The target was ribonuclease VapC from an Actinomycetota bacterium, with this sequence: MCRDEGAHGGPGRQGVSVGYVESSALVKLAINEPEAPSLRQAIRSHDQLATSELAFLEVGRAARRDDGDDGLARTRAVMLPFVPVTIDRRILEAAVGIDPTTLRSLDAIHVATALGLQMPDLVFYSYDQRTISAAEANGLTVASPGA

Its site combined a nonpolar patch with charged surroundings. On the target, A77, V78 and L80 lay at the end of a helix that ran on into P81, F82 and a strand bearing P84. Earlier in that helix came D70, R74 and R76. Other helical residues, L29, R40, I43 and R44, and a loop carrying H46 and D47 extended the surface.

The binder was an 88-residue minibinder that began as: MRRLVLVREELFPVSPEDEKALRIFREGVELWADLVATDYEAEERYEDGNLVLTIRLTRPSGRELVLVFTFSGDRLRVRVYEVEDEEE

Modelled complex:
């Protein structure tokens, strides 16, 4: 048995981090938009995946509009790997404070939720330009694979 | 030697008689496993007339997850466990 092979101690284990995926990105997975393959590949590197509990509403409605009850069923399955962070008073207070004040409230909740995880290696996934800008301005690392 | 720690539980209004919804759900679970795991195994069994689906998967970090799906009545319960390597 060879112990000097680096297969199980390599960089892949160093890549463990949290991926926060907000609704514009989750929709890509639920309705299989062109960015979905790139997004799936990017988030595979994360050992933990998270989103807001709000995402079920946003993605579920989009998927249901796209494919009815089948779309909703797919949303439930797609969201299983994502820990749905509960929206409590603490997150709402933080979201009120997210700049710029022109950011939609739902997008502010996503940014505040991601910041509240306090994970310095967190990557924030979004395809919405206003949300991307706000996330970056608040110090989050943002990715939009395949965009 | 190894034990399961429940880390998440979800309850969905998915009936076992809704074969189309179940198929779509199962396909989504397999995509989920491909999304987050380097390897996985799935087993089906019946307990007291109810389907139980168990998926064991390995994350890129080498840590393991076990997902247990129990179909009972018009509900689907999903439990997600982490595996702890504790010796006793």
């Amino acid at each position: 048995m060879c112990r000097d092979e680096g297969a199980h101690g390599g960089p892949g284990r160093q890549g463990v981090s949290v991926g926060y995926v907000e609704s514009s990105a989750l929709v890509k997975l639920a309705i299989n938009e062109p960015e979905a393959p790139s997004l799936r590949q990017a988030i595979r590197s994360h050992d933990q995946l998270a989103t807001s509990e709000l995402a079920f509403l946003e993605v579920g409605r989009a998927a249901r509009r796209d494919d009815g009850d089948d779309g909703l069923a797919r949303t439930r399955a797609v969201m299983l790997p994502f820990v749905p962070v509960t929206i409590d008073r603490r997150i709402l207070e933080a979201a009120v404070g997210i700049d710029p004040t022109t950011l939609r409230s739902l997008d502010a909740i996503h940014v505040a939720t991601a910041l509240g995880l306090q994970m310095p290696d967190l990557v924030f996934y979004s395809y919405d330009q206003r949300t991307i800008s706000a996330a970056e301005a608040n110090g989050l690392t943002v990715a939009s694979p395949g965009a | 030697m190894r034990r399961l720690v429940l880390v998440r539980e979800e309850l969905f209004p998915v009936s076992p008689e809704d074969e189309k919804a179940l198929r779509i759900f199962r396909e989504g679970v397999e995509l989920w496993a491909d999304l987050v795991a380097t390897d996985y195994e799935a087993e089906e069994r019946y307990e007291d007339g109810n389907l139980v689906l168990t998926i064991r998967l390995t994350r890129p970090s080498g840590r393991e997850l076990v997902l247990v799906f129990t179909f009972s009545g018009d509900r689907l319960r999903v439990r997600v466990y982490e595996v702890e390597d504790e010796e006793e």

It met the site with a helix, several strands and their loops, and served as the first working design, against which changes were judged. All structures and shifts in binding described here were computed, and none was measured.

The first design, R8->V/K20->Y/I24->W, was predicted to weaken binding. R8, on the binder's first strand, had hydrogen-bonded to the backbone of target L80 and F82. On the binder's helix, K20 had formed a salt bridge with target D70, and I24 had rested against target D70, A73 and R74. No reliable pose emerged, so lost polar bonds and added bulk were both possible causes.

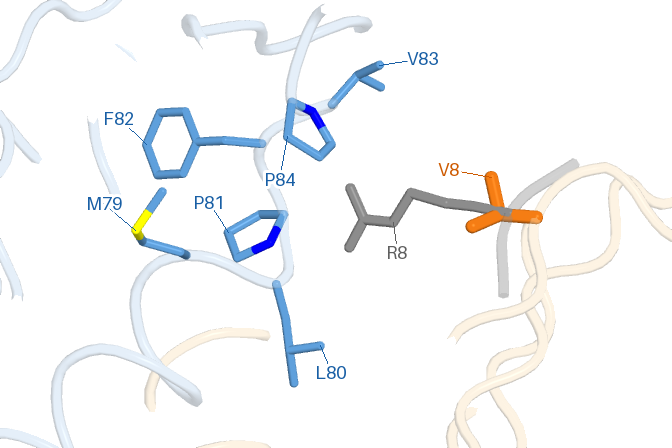
R8->V laid onto the earlier pose near target L80, F82 and P84, with the old side chain gray, the new one orange and target residues blue. In every panel, a dashed line is a polar contact in that particular model; the text follows the consensus of the predictions, so the two can differ.

L35->Q was disfavored by the calculation. This leucine on the binder's helix had lain against target R40 and I43. The variant could not be placed with confidence, but a polar amide was presumably a poor partner for isoleucine and the hydrocarbon stem of arginine.

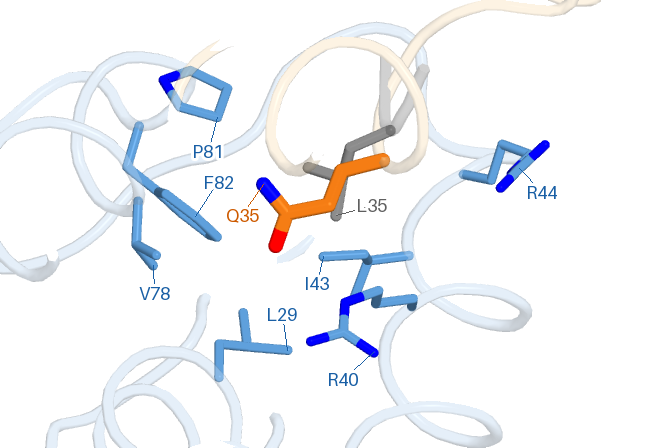
L35->Q among target L29, R40, I43 and R44.

The change F69->Y, on the fourth strand, was predicted to weaken binding. The phenylalanine had touched target L80, and tyrosine added only a hydroxyl. Burying that group without a hydrogen-bond partner could have been costly, although the pose was too uncertain to show this.

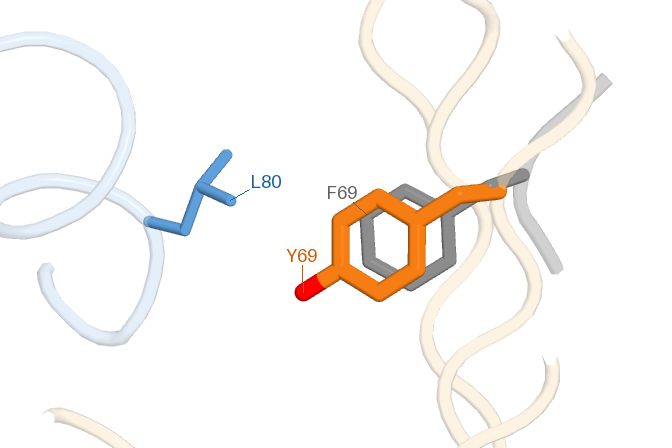
F69->Y beside target L80.

The calculation disfavored R8->M/F25->Y/D34->S. Methionine kept much of arginine's length but could not donate its hydrogen bonds to the target backbone. On the binder's helix, F25 had contacted target R76, A77 and L80, while D34 had bonded to target R44 through its own backbone, which serine retained. With no dependable model of the complex, the first two changes were only the likelier suspects.

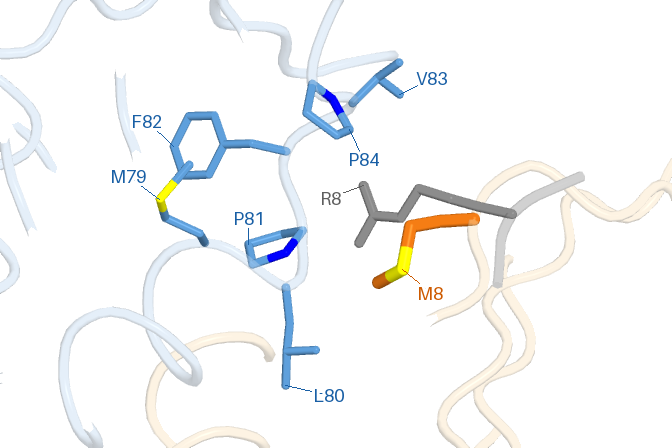
R8->M near target L80, F82 and P84.

F12->W left predicted binding about the same. From the first strand, tryptophan leaned on target R76 and L80 just as phenylalanine had. The larger ring apparently fitted but found no new partner, and the change was not kept.

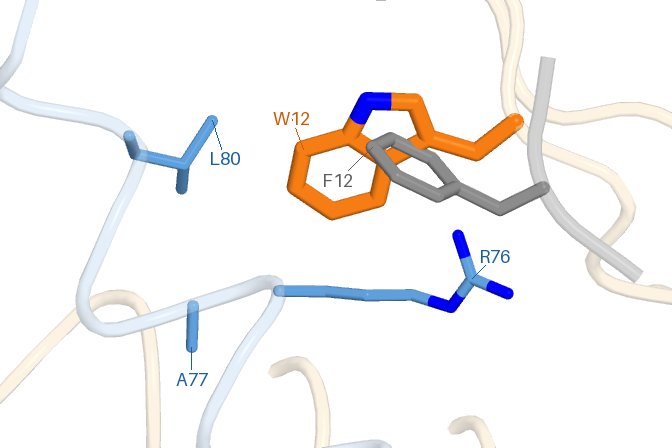
F12->W with target R76, A77 and L80.

Together, R8->L/F12->N/P60->Y were predicted to weaken binding. They removed the arginine that had bonded to the target backbone and the ring that had met target R76 and L80. They also put a large side chain in a binder loop where proline had only grazed target R44. The resulting pose was unresolved, and the three effects could not be separated.

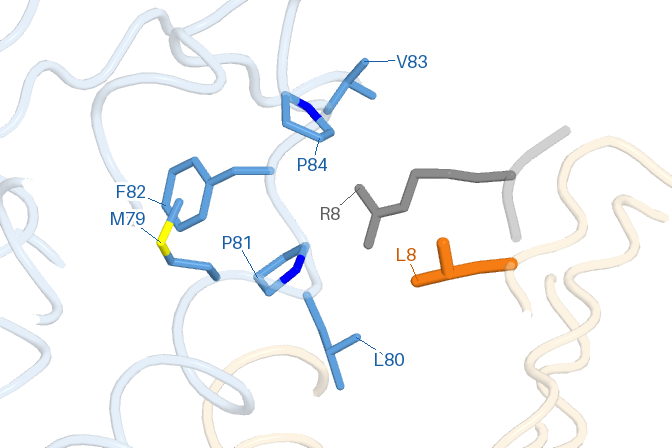
R8->L laid onto the earlier pose beside target L80, F82 and P84.

F25->D was disfavored. The binder's helix gave up a broad ring against target R76, A77 and L80 for a short carboxylate. Pairing with that arginine was conceivable, but no trustworthy pose supported it. More probably, the charge was ill suited to a largely nonpolar surface.

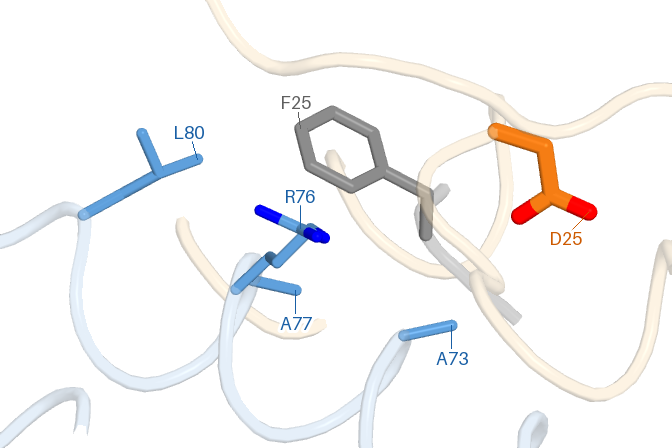
F25->D laid onto the earlier pose near target R76, A77 and L80.

On its own, R8->P was predicted to weaken binding. Proline could not replace the side-chain hydrogen bonds to target L80 and F82, and its constrained backbone may also have distorted the binder's strand. The placement was too doubtful to distinguish these explanations.

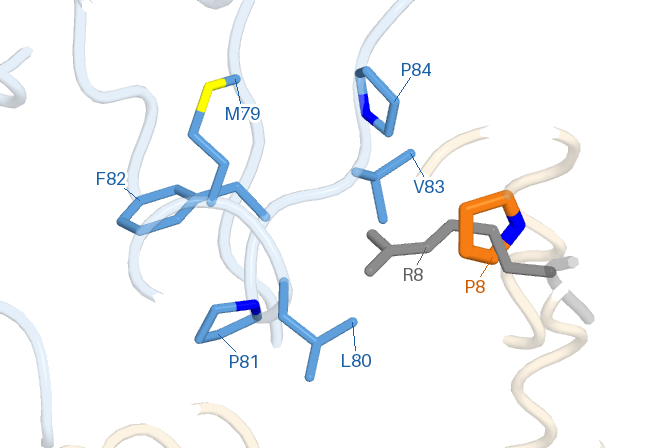
R8->P alongside target M79 through P84.

W32->S made no appreciable difference to predicted binding. Tryptophan on the binder's helix had covered target L80 and P81, whereas serine kept the proline contact and hydrogen-bonded to the backbone of target A77. Elsewhere, binder L35 reached target L29, and binder R59 lost its salt bridge to target D47. Gains and losses seemed to balance, suggesting that the large ring was dispensable. The starting sequence remained the working design.

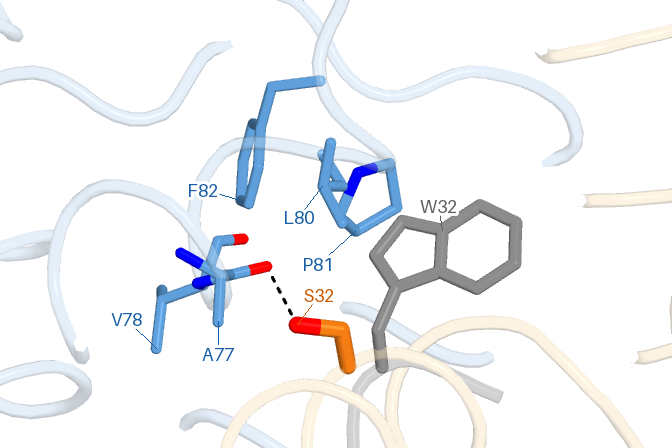
W32->S with target A77, L80 and P81.

The design I24->N/A37->F/P60->Y was disfavored by the calculation. Asparagine replaced the isoleucine facing target D70, A73 and R74. Aromatic rings entered two binder loop positions near target R44, to which the backbone of binder A37 had been hydrogen-bonded. Crowding there was plausible, but without a credible pose no single change could be blamed.

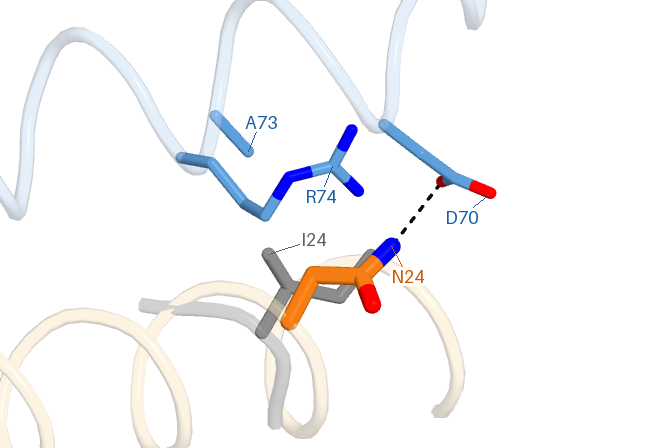
I24->N facing target D70, A73 and R74.

F12->L/W32->A/L67->Y was predicted to strengthen binding, and became the working design. Binder L12 made no persistent contact, and A32 kept target P81 while giving up target L80. On the binder's fourth strand, Y67 now reached target L80, where leucine had made no lasting contact. Binder R59 traded its salt bridge with target D47 for a hydrogen bond to the backbone of target H46, while binder K20 and I24 lost packing against target D70 and R74, respectively. Redistributing aromatic bulk around the target leucine may have improved the fit, but the credit belonged to the combination.

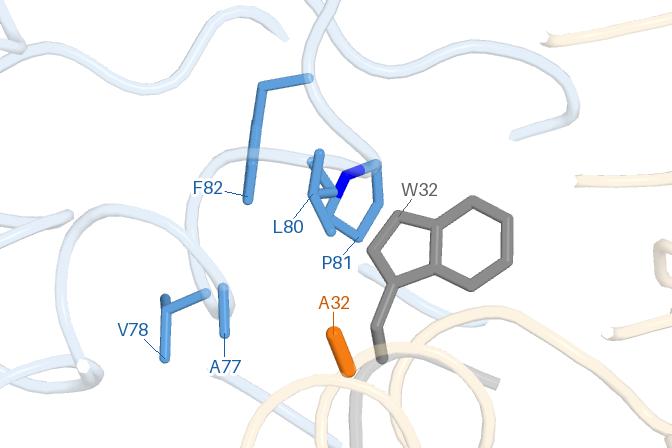
W32->A near target A77, V78, L80 and P81.

On this new background, V29->R/L35->H/V78->M was predicted to weaken binding greatly. The binder's helical V29 and its own V78, on the fifth strand, had only brushed target L80, and both received longer side chains. Histidine replaced the leucine against target R40 and I43. No firm pose was found, but charge or polarity at nonpolar contacts was a reasonable explanation, consistent with L35->Q.

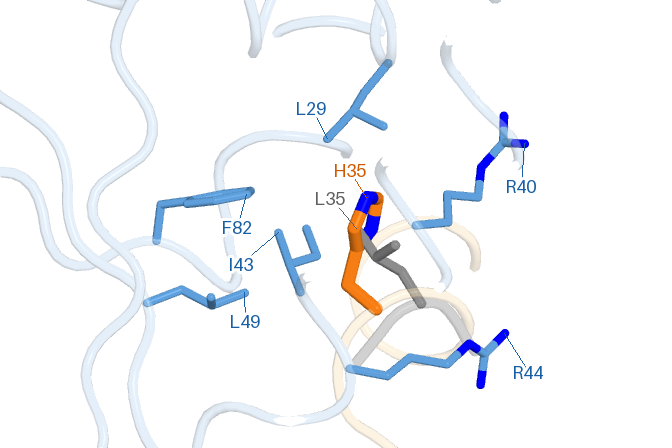
L35->H laid onto the earlier pose among target L29, R40, I43 and F82.

The calculation strongly disfavored A32->D/A37->E/R63->Q. Binder A32 had sat against target P81, and A37 had lightly touched target R44. R63, on the binder's fourth strand, had engaged target D47 through a salt bridge and a hydrogen bond to its backbone. The new geometry was uncertain, but losing that pairing and pressing a carboxylate against proline could both have contributed.

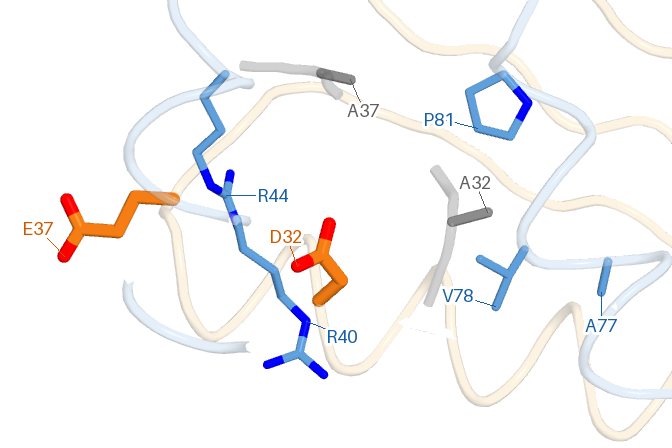
A32->D/A37->E laid onto the earlier pose with target R40, R44, V78 and P81.

P13->L/A21->I/A32->V was predicted to weaken binding. P13, in a binder loop, had contacted target R76, while A21 on the binder's helix had no regular target partner. Valine added branching at the position facing target P81. An altered loop, or a helix less stable with two beta-branched residues added, might have been responsible, though no reliable structure settled the matter.

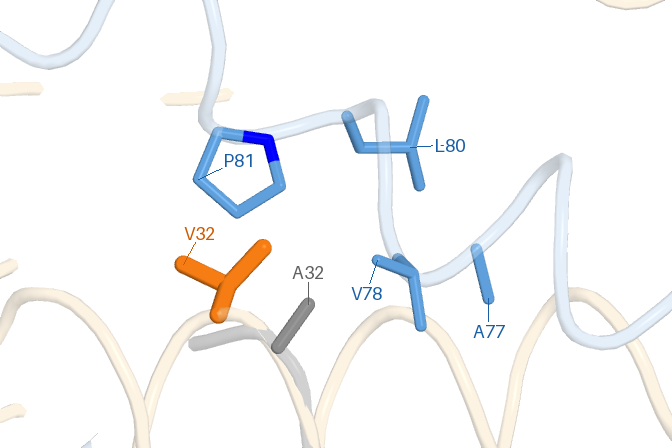
A32->V beside target A77, V78 and P81.

R8->E/L12->I/F69->W was disfavored. Glutamate could not donate hydrogen bonds to the backbone carbonyls of target L80 and F82, and tryptophan enlarged a ring already touching that leucine. Binder L12 had no stable contact to lose. Although the complex could not be confidently modelled, the result agreed with earlier single changes at binder positions 8 and 69.

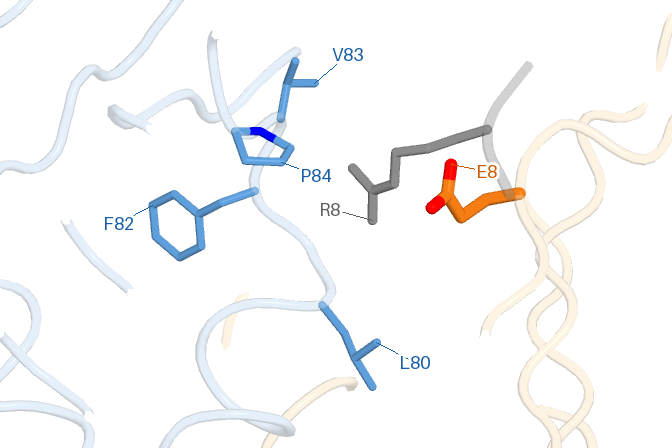
R8->E near target L80, F82 and P84.

F25->V/L35->Q/R63->H was predicted to weaken binding sharply. Valine offered less surface than the ring that had covered target A77 and L80, and histidine was a shorter, mostly neutral substitute for the arginine paired with target D47. Glutamine opposite target R40 and I43 had already been disfavored alone. The losses may have accumulated, but the variant's own contacts remained undetermined.

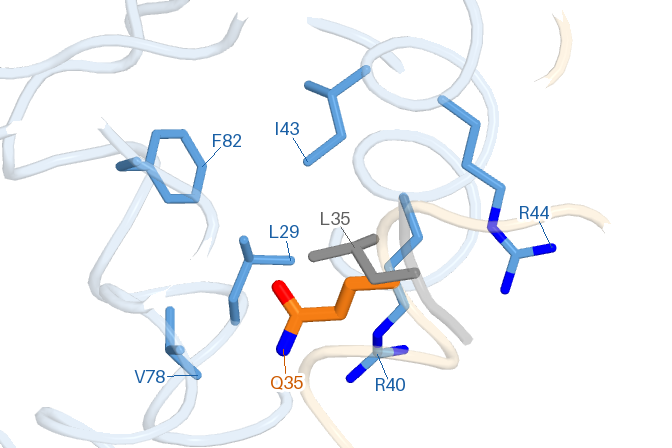
L35->Q with target L29, R40, I43 and F82.

With R63->K, predicted binding was essentially unchanged. Arginine had bonded to target D47 and touched target Q48, but had also lain near the like charge of target R13. Lysine held none of these contacts, while binder K20 and I24 regained packing against target D70 and R74. That recovery, perhaps with reduced repulsion, may have offset the loss. The working design kept its arginine.

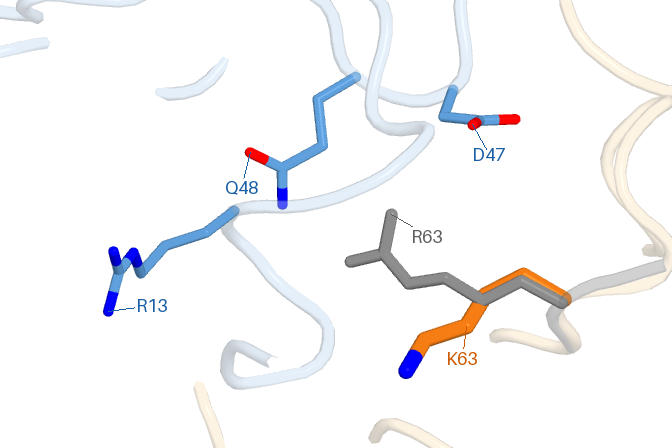
R63->K with target R13, D47 and Q48.

I24->S was predicted to strengthen binding greatly, and was carried into the working design. Serine touched target D70 as isoleucine had, and the gains appeared farther along the binder's helix. Binder E27 formed a salt bridge with target R74, binder L31 settled against the same arginine, and binder A32 reached target V78. The smaller side chain probably let the helix seat more closely. Bulkier tryptophan and asparagine had appeared here only alongside other changes, so those designs did not contradict this reading.

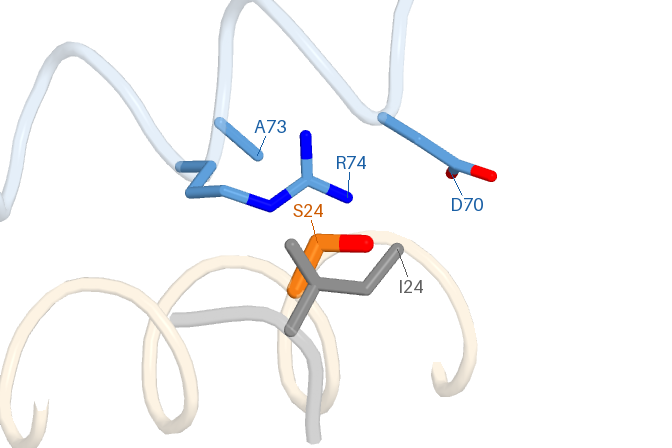
I24->S facing target D70, A73 and R74.

R8->K was disfavored by the calculation and was not kept. Arginine had hydrogen-bonded to the backbone of target L80 and F82 and rested on target P84, whereas lysine only skimmed these residues. The backbone of binder L35 also lost a hydrogen bond to target R44. Positive charge alone thus seemed insufficient without the reach and spread of donors in arginine's guanidinium group.

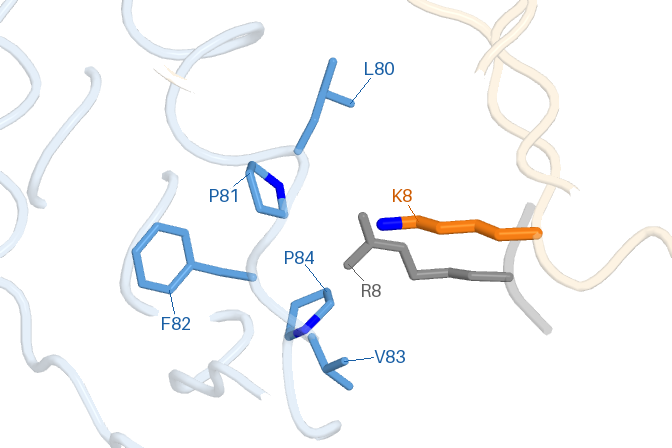
R8->K beside target L80, F82 and P84.

The best design overall carried F12->L/I24->S/W32->A/L67->Y. It was predicted to bind far more strongly than the starting design, with a confidently modelled interface, and its sequence was: MRRLVLVREELLPVSPEDEKALRSFREGVELAADLVATDYEAEERYEDGNLVLTIRLTRPSGRELVYVFTFSGDRLRVRVYEVEDEEE

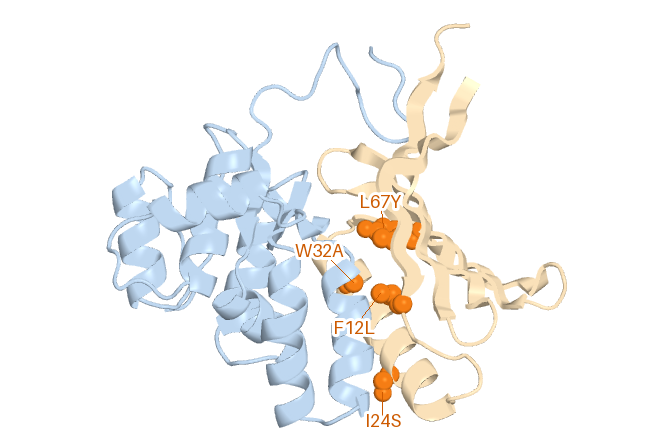
The whole final complex, with the target pale blue, the binder pale orange and side chains differing from the start as orange spheres.

Against this target, the predictions favored nonpolar contacts bordered by well-placed polar bonds. Arginine was preferred at binder position 8, where it engaged the backbone of target L80 and F82, and every design replacing it was disfavored. Binder position 35 suited leucine, which finally lay among target L29, R40, I43 and F82. Phenylalanine suited binder position 25, against target R76 and A77, and binder position 69, against target L80.

Along the binder's helix, the calculation favored a small serine at position 24, with E27 and L31 meeting target R74. Alanine at binder position 32 was favored only as part of a combination, and its companions L12 and Y67 were not among the final interface contacts. Binder K20 paired with target D70, and binder R59, S61 and R63 engaged the target's H46 and D47 loop, although lysine was tolerated at binder position 63. The predictions argued against polar or charged replacements at binder positions 25, 35 and 69, and, less conclusively, against acidic residues at 32 and 37 or added bulk in the loops facing target R44.